# Fitting an antibody to a PadR family regulator

This site on a Streptomyces PadR family transcriptional regulator poses a mixed chemical problem. Aromatic rings that favor burial lie among hydroxyls and charges that need water or polar partners, and a binder must accommodate both.

Target: MTLPTITVLDVLANSAGENIHGLEICSRAHLGTGTVYPMLSRLEKAGLVSARWEDDQTWQEAANEEWRPRRRYYEITGAGKVALTESQQKPKFRARTAQAEDV

Starting antibody Fv: VH: EVQLVQSGAEVKKPGESLKISCKGSGYKFTDHLIGWVRQMPGKGLEWMGDINSQDTKATYSEKFKVQVTISADKSISTAYLQWSSLKASDTAMYYCARVYYDFFRGKLALVQYWGQGTLVTVSS VL: DIVMTQTPLSLSVTPGQPASISCRSSQSLVDSDGDINLHWYLQKPGQSPQLLIYKASNRRSGVPDRFSGSGSGTDFTLKISRVEAEDVGVYYCSQTDEYPVTFGQGTKVEIK

Backbone model:
């Protein structure tokens, strides 16, 4: 598993219970859309990430005020957490901790 | 009340450098990119490129890829369009625009809001 | 790049009369989910462009219902059922199906 992939899985693991979508993942992982978009597709196909559409009524209400595309929210699966943990046990793939969370 | 406020008009000579700005307000960055559009005098609209203001990579139309640099400063919600050496043919109106990105389809979805424009005049 | 072709390039309309603008793309703008990635903008004199119609036929909030969009595939039409003085300007079709975004040449609408 590559370092960018570990980074994205780590972002998702730390976003449990949130509605996080693709551009926000890019922002938190410091990765471009050209990297993250195909990666999330592969991770979903591999069962390491799951995705769901924004609730239809919520999207329709928001779009009535100002149109935007329907969001797709991502979260790490149990298999994804196992893969992340195994990758973090290898010294060269040790996940970096973002320590800029002081308020 | 989404606003895109561009820097003021510029009068330059060929060979000079220039950096113009687009400051966004009234929205969150998570679903949006800032695009740059050129309108040459009396002509139509041309997409130059776009950037996520969260300091991600810029994407360029091939025509403009080596001609300009698109950048952003997340801390002040500002995108930039920059020339290292202006040509007379760069005389145009330049618009910034806020663009919804459709992440699932991997493409720009909709250009909704436009800045007021920055007129750049390059003449000797 | 997807080429967008508008006709006519200029239109002179008596107030209250209908107007129709055609836009043709060099390839289909219908994506695999059935979305039609064609949009219409109006640039009034001295102003920046503003969105009128998105996804071929959807009016932006605040756009009068005298504006309507139709079409699919490669052929699209913007109609103004009764042209008013405030409708003067240049109309552009635009596609977001493939990067980069491309625009038609524009159709200048004037009142005579």
């Amino acid at each position: 598993m590559t370092l960018p992939t570990i980074t994205v899985l780590d972002v998702l693991a730390n976003s449990a219970g949130e509605n996080i979508h693709g551009l926000e993942i890019c922002s938190r992982a410091h990765l471009g859309t050209g990297t993250v978009y195909p990666m999330l597709s592969r991770l979903e196909k591999a069962g390491l990430v799951s995705a769901r559409w924004e609730d239809d009524q919520t999207w329709q209400e928001a779009a009535n005020e100002e149109w935007r595309p329907r969001r797709r929210y991502y979260e790490i699966t149990g298999a994804g957490k196992v893969a992340l943990t195994e990758s973090q046990q290898k010294p060269k793939f040790r996940a970096r901790t973002a320590q800029a969370e002081d308020v | 009340e989404v606003q895109l406020v561009q820097s003021g008009a510029e009068v330059k000579k060929p060979g000079e450098s220039l950096k113009i700005s687009c400051k966004g307000s009234g929205y969150k960055f998570t679903d949006h990119l800032i695009g740059w559009v050129r309108q040459m005098p009396g002509k139509g609209l041309e997409w130059m490129g776009d950037i996520n203001s969260q300091d991600t990579k810029a994407t360029y139309s091939e025509k403009f890829k080596v001609q300009v640099t698109i950048s952003a400063d997340k801390s002040i919600s500002t995108a930039y369009l920059q020339w290292s050496s202006l040509k007379a043919s760069d005389t145009a109106m330049y618009y910034c625009a806020r663009v919804y990105y459709d992440f699932f389809r991997g493409k720009l979805a909709l250009v909704q809001y436009w800045g007021q424009g920055t007129l750049v005049t390059v003449s000797s | 790049d997807i080429v967008m072709t508008q006709t006519p390039l200029s239109l002179s309309v008596t107030p209250g009369q209908p107007a129709s603008i055609s836009c043709r793309s060099s390839q289909s703008l219908v994506d695999s989910d059935g979305d039609i990635n064609l949009h219409w903008y109006l640039q009034k004199p001295g102003q920046s462009p503003q969105l009128l119609i998105y996804k071929a036929s959807n009016r932006r909030s605040g756009v009068p219902d005298r504006f309507s969009g139709s079409g699919s595939g490669t052929d699209f039409t913007l109609k103004i059922s009764r042209v008013e003085a405030e409708d003067v300007g240049v109309y552009y079709c635009s596609q977001t199906d493939e990067y980069p975004v491309t625009f038609g040449q524009g159709t200048k609408v004037e009142i005579k």

Nothing was measured in a laboratory: all structures and outcomes were computed. Numbering is sequential along each chain. H: and L: mark the antibody's heavy and light chains, and unprefixed residues belong to the target. Each variant was built from, and compared with, the incumbent, the best design so far.

## 1. H:Q54S

The model suggested that H:Q54S left affinity far higher than before. In CDR-H2, glutamine had rested against Ser27, whereas serine met His30. The shorter side chain may have let neighboring CDR-H1 settle: H:Lys28 gained a salt bridge to Glu24, and H:Thr30 hydrogen-bonded to Glu24 and touched Ser27. This variant became the incumbent.

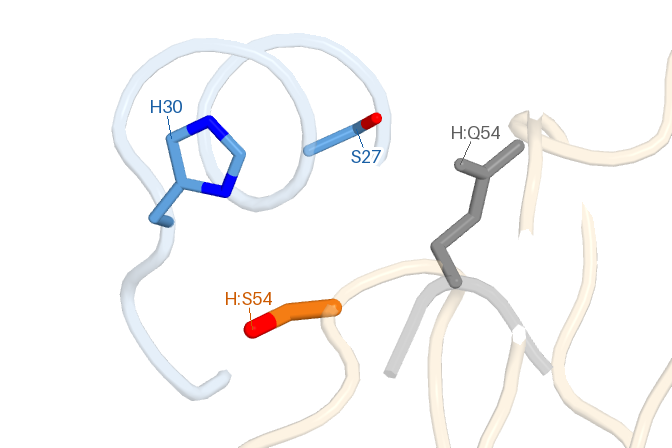
H:Q54S is shown with the old side chain gray, the new one orange, and target Ser27 and His30 blue. Here and below, any dashes link polar atoms that lie close in one sampled model; the discussion ignores those that don't recur across predictions.

## 2. H:Y101P

The H:Y101P variant, modelled with the target, was seemingly a weaker binder. The CDR-H3 tyrosine had lain against Thr33, while proline only grazed Pro69, and the antibody shifted. Losing the ring or constraining the backbone could have been responsible. Tyrosine stayed.

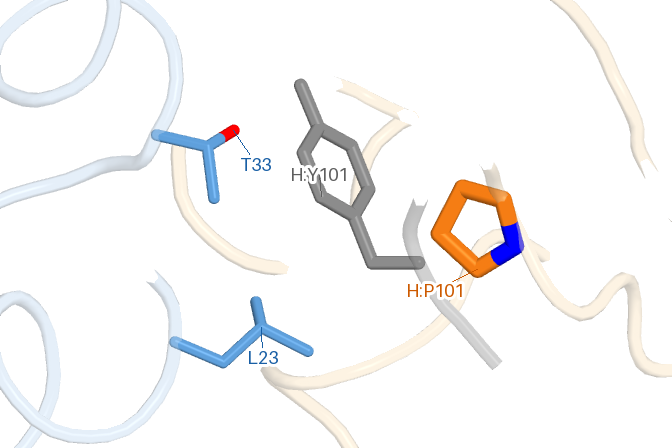
H:Y101P is shown with target Leu23 and Thr33.

## 3. L:R60K

With L:R60K, the binder was predicted to grip about as well as before. Neither residue made lasting target contact from this CDR-L2 position, and the positive charge was preserved. The incumbent stood.

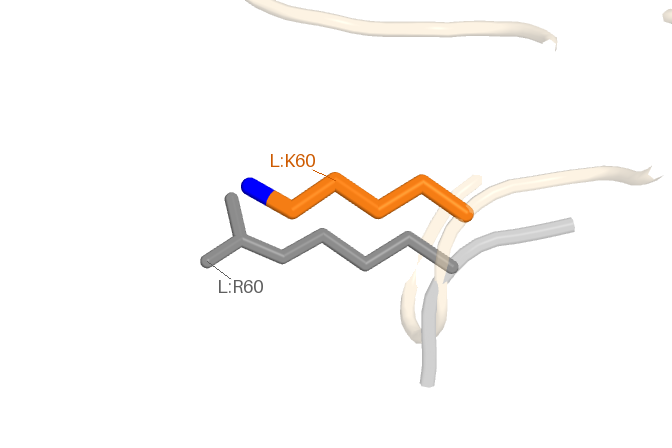
L:R60K is shown with no target residue near enough to draw.

## 4. H:Y100E + H:F104Y

There was reason to expect that H:Y100E + H:F104Y made binding stronger. Within CDR-H3, H:Glu100 still touched Arg68 and Pro69 but traded a hydrogen bond to Glu66 for a potentially repulsive pairing of negative charges. H:Tyr104 kept phenylalanine's contacts with Trp53 and Arg72. These contacts did not explain the gain, and neither substitution could be credited alone. Both were carried forward.

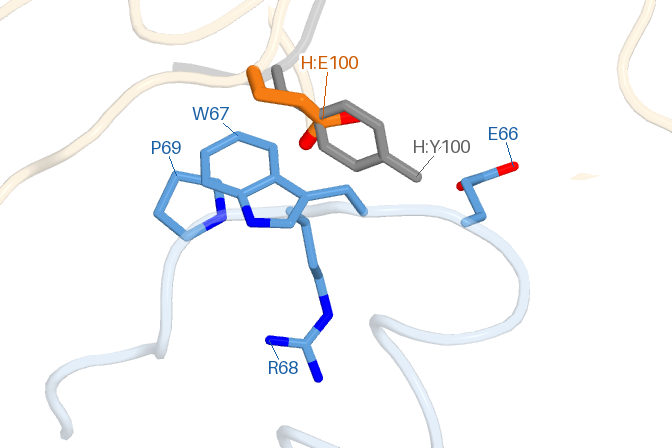
H:Y100E is shown with target Glu66, Trp67, Arg68 and Pro69.

## 5. H:Y101W

Introducing H:Y101W gave much looser predicted binding. Tryptophan touched Leu23 and Thr33, just as the incumbent's tyrosine did, so the contacts offered no explanation. Perhaps the larger ring strained the loop's fit. It was set aside.

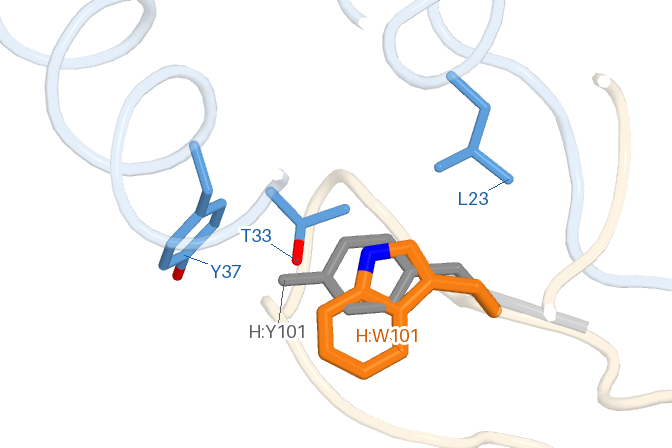
H:Y101W is shown with target Leu23, Thr33 and Tyr37.

## 6. H:R98G + H:A109R

According to the prediction, H:R98G + H:A109R bound far worse than the incumbent. In CDR-H3, H:Arg98 had formed a salt bridge with Glu66, and H:Ala109 had nestled against Trp67 and Pro69. The variant could not be placed reliably, so blaming the missing bridge or the added bulk remained conjecture. Neither substitution was kept.

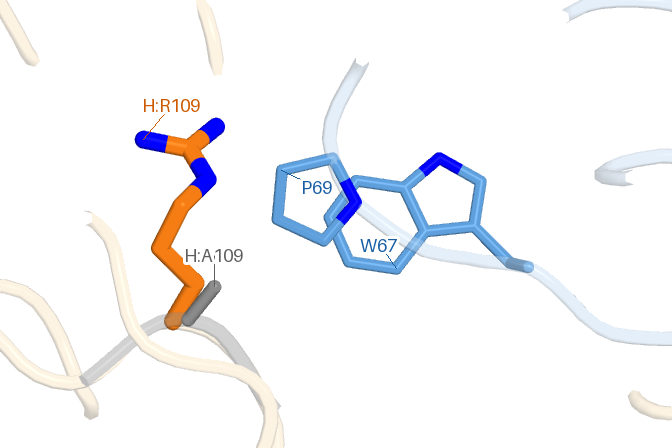
H:A109R is overlaid on the earlier design's pose, with target Trp67 and Pro69.

## 7. H:G106D

The model suggested that H:G106D raised affinity. This CDR-H3 glycine had brushed Tyr37, while aspartate found no stable target partner. The antibody repositioned, however: H:Lys28 left Glu24 to hydrogen-bond with Ser27, H:Asp31 met Leu23, and H:Asn52 bonded to Thr33, while H:Thr30 lost contacts. Aspartate may have acted indirectly by restricting the loop's shape. This variant became the incumbent.

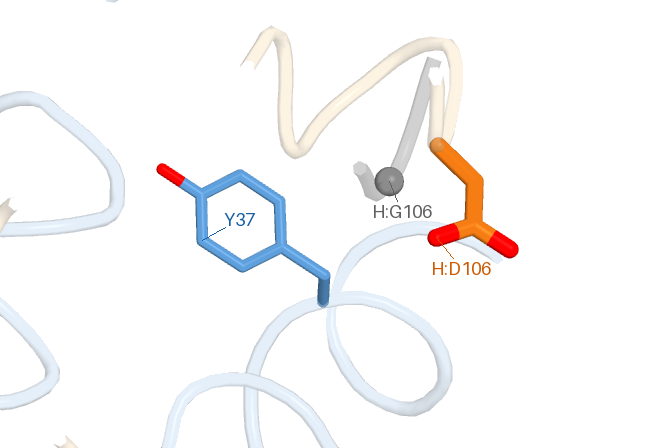
H:G106D is shown with target Tyr37.

## 8. H:R98K

Modelled in complex, the H:R98K variant seemed no different as a binder. Lysine preserved the salt bridge to Glu66, suggesting that positive charge mattered more than arginine's particular shape. Arginine stayed.

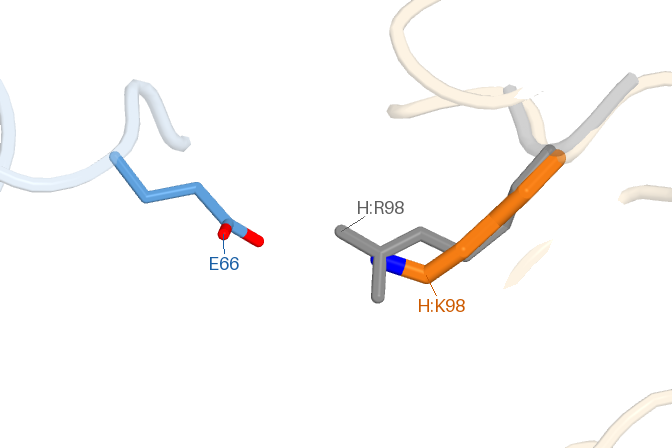
H:R98K is shown with target Glu66.

## 9. H:K28S

With H:K28S, the computed grip was about the same. Serine gave up the CDR-H1 hydrogen bond to Ser27 without replacing it. That bond was probably worth little, as is common when water competes for the same groups. The incumbent stood.

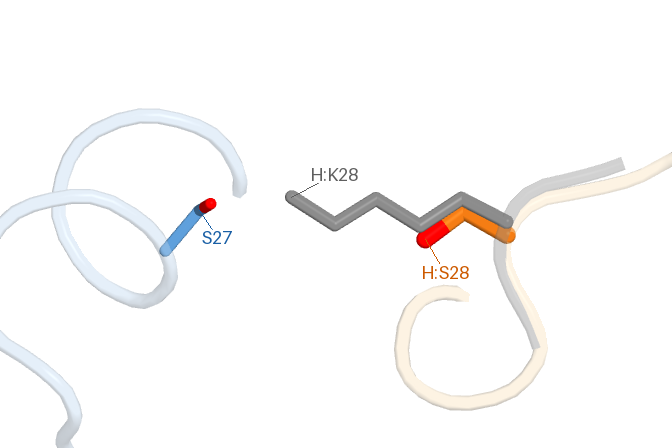
H:K28S is shown with target Ser27.

## 10. H:R98A + H:Q112H

H:R98A + H:Q112H was expected to make binding far weaker. Alanine removed the bridge to Glu66. Farther along CDR-H3, histidine touched Glu66 but lost glutamine's hydrogen bond to the Trp67 backbone. Given lysine's adequacy at H:98, the missing charge was a plausible cause, though not an isolated one. The pair was dropped.

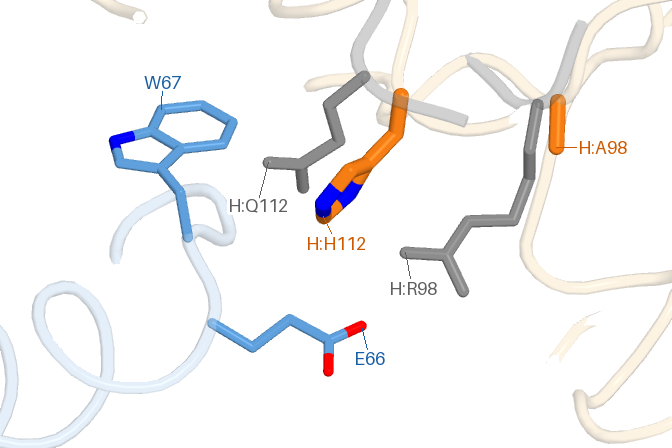
H:R98A + H:Q112H is shown with target Glu66 and Trp67.

## 11. H:N52Q + H:S54T

Introducing H:N52Q + H:S54T loosened modelled binding. H:Gln52 preserved asparagine's hydrogen bond to Thr33. H:Ser54 had by now been bonding to the backbone and side chain of Thr33, whereas threonine merely skimmed Gly32. Its extra methyl, or the longer glutamine nearby, may have displaced the hydroxyl. Neither was retained.

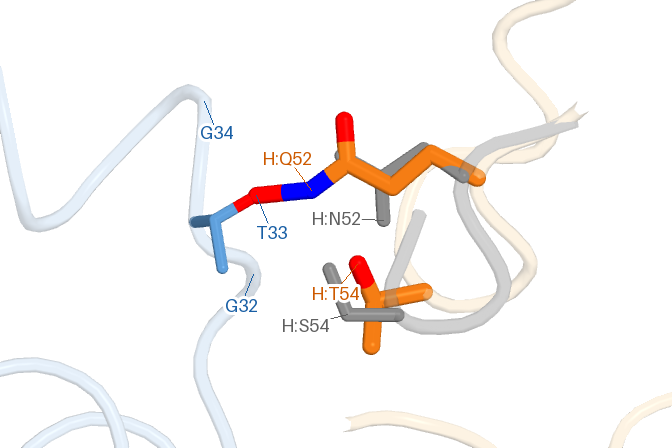
H:N52Q + H:S54T is shown with target Gly32, Thr33 and Gly34.

## 12. H:F103L + H:Y113N

According to the prediction, H:F103L + H:Y113N bound worse than the incumbent. In CDR-H3, H:Phe103 had leaned on Leu23, Thr33 and Tyr37; leucine met Gly22, Val36 and Tyr37 in a shifted complex. H:Asn113 scarcely reached Glu66, losing tyrosine's hydrogen bond. Either ring's removal could have mattered, and both rings stayed.

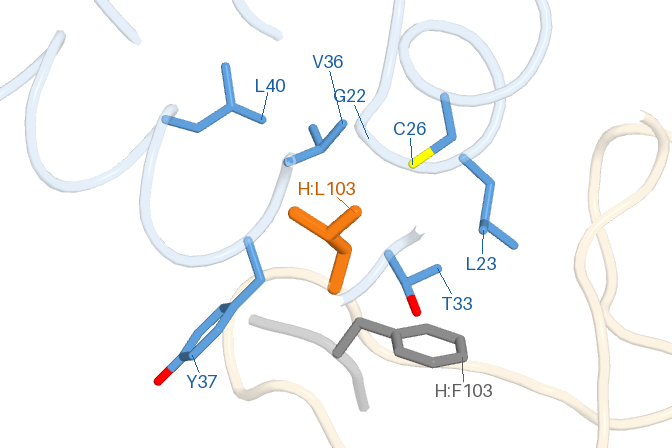
H:F103L is shown with target residues including Gly22, Leu23, Thr33, Val36 and Tyr37.

## 13. H:Y104K

The model suggested that H:Y104K left affinity far lower. Lysine still reached Trp53 but lost Arg72. A flat ring, whether phenylalanine or tyrosine, can lie against both tryptophan and arginine, whereas lysine's positive charge probably suited Arg72 poorly. Tyrosine was kept.

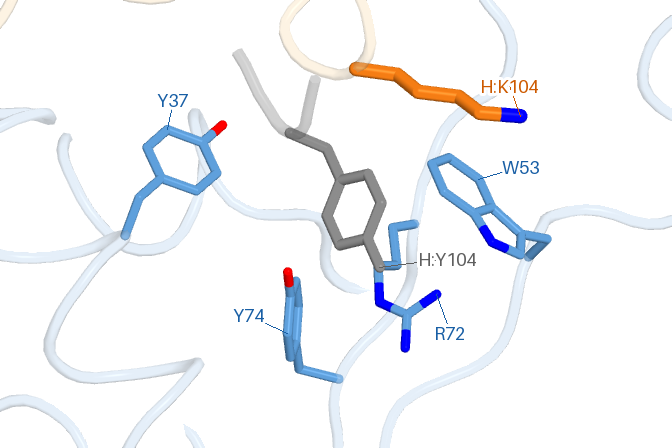
H:Y104K is shown with target Tyr37, Trp53, Arg72 and Tyr74.

## 14. H:D31L + H:D102L

The H:D31L + H:D102L variant, once modelled, appeared a much weaker binder. The leucines maintained the aspartates' contacts, H:31 with Leu23 and H:102 with Pro69, but H:Ser54 lost its hydrogen bonds to Thr33. Despite their nonpolar partners, one or both aspartates may have helped position the loops. The incumbent stood.

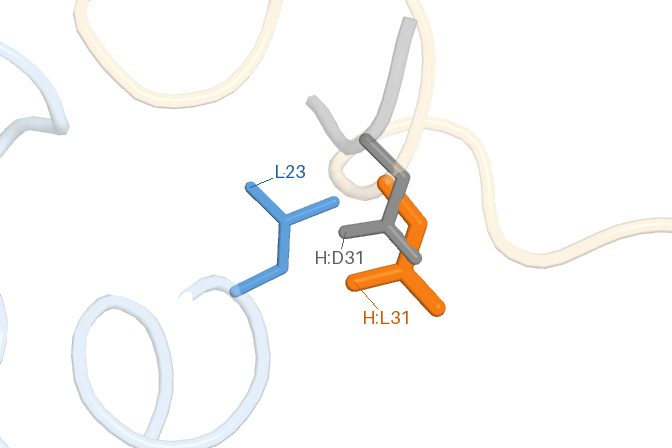
H:D31L is shown with target Leu23.

## 15. H:A109L

With H:A109L, the predicted grip was far worse. Leucine kept alanine's contact with Trp67 and added Pro69, but H:Asp102 lost Pro69 and L:Lys55 lost Trp67. The extra bulk seemingly crowded out its neighbors, consistent with the earlier variant carrying arginine here. Alanine stayed.

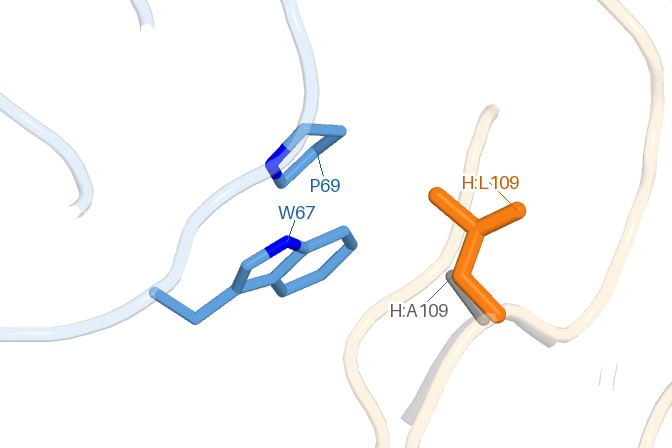
H:A109L is shown with target Trp67 and Pro69.

## 16. L:S61F

There was reason to expect that L:S61F made binding neither stronger nor weaker. The CDR-L2 serine had grazed Asn64 and Glu65, and phenylalanine rested against Glu65. A charged partner presumably offered the nonpolar ring little reward. It was not adopted.

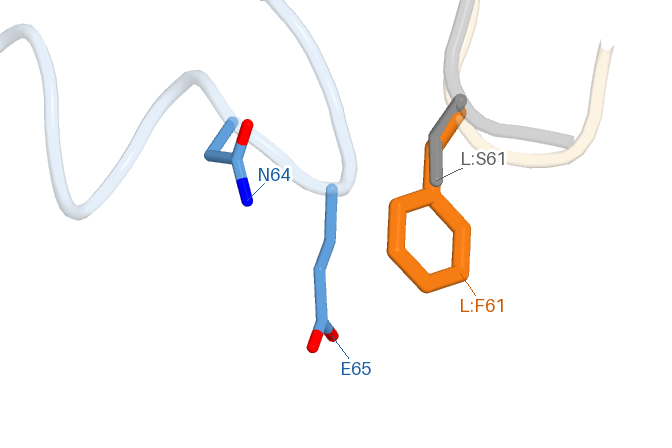
L:S61F is shown with target Asn64 and Glu65.

## What this target wants

The best design was variant 7, carrying H:Q54S + H:Y100E + H:F104Y + H:G106D. It was predicted to bind far better than the start, with a confidently modelled interface.

Final design: VH: EVQLVQSGAEVKKPGESLKISCKGSGYKFTDHLIGWVRQMPGKGLEWMGDINSSDTKATYSEKFKVQVTISADKSISTAYLQWSSLKASDTAMYYCARVEYDFYRDKLALVQYWGQGTLVTVSS VL: DIVMTQTPLSLSVTPGQPASISCRSSQSLVDSDGDINLHWYLQKPGQSPQLLIYKASNRRSGVPDRFSGSGSGTDFTLKISRVEAEDVGVYYCSQTDEYPVTFGQGTKVEIK

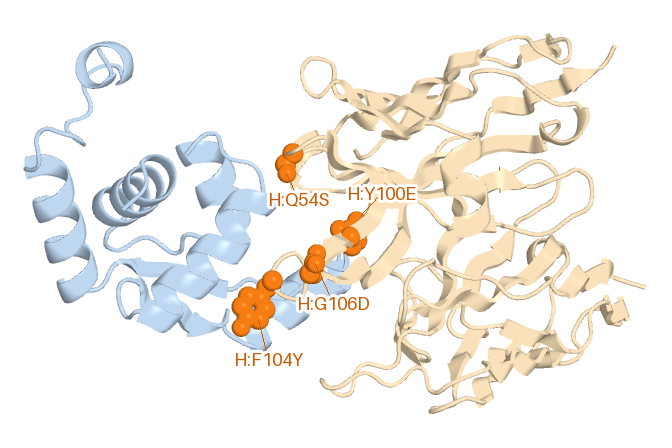
The final complex is shown with the target pale blue, the binder pale orange, and side chains that differ from the start as orange spheres.

The predictions favor an interface carried mainly by CDR-H3. They prefer an aromatic ring at H:104 against Trp53 and Arg72, tyrosine over proline or tryptophan at H:101, and a small residue at H:109 beside Trp67, which H:Glu100, H:Leu110, L:Tyr54 and L:Lys55 also surround. Paired substitutions give less direct support for a positive charge at H:98 and tyrosine at H:113 facing Glu66, phenylalanine at H:103 against Leu23 and Tyr37, and glutamine at H:112 for the Trp67 backbone.

Near Thr33, the predictions favor compact hydrogen-bonding side chains, especially H:Ser54, alongside H:Asn52. They also prefer aspartate to glycine at H:106, despite its lack of a target partner. H:28, L:60 and L:61 tolerated the substitutions tried. The predictions discourage bulk at H:109, lysine at H:104, and replacing H:Asp31 and H:Asp102 together with leucine.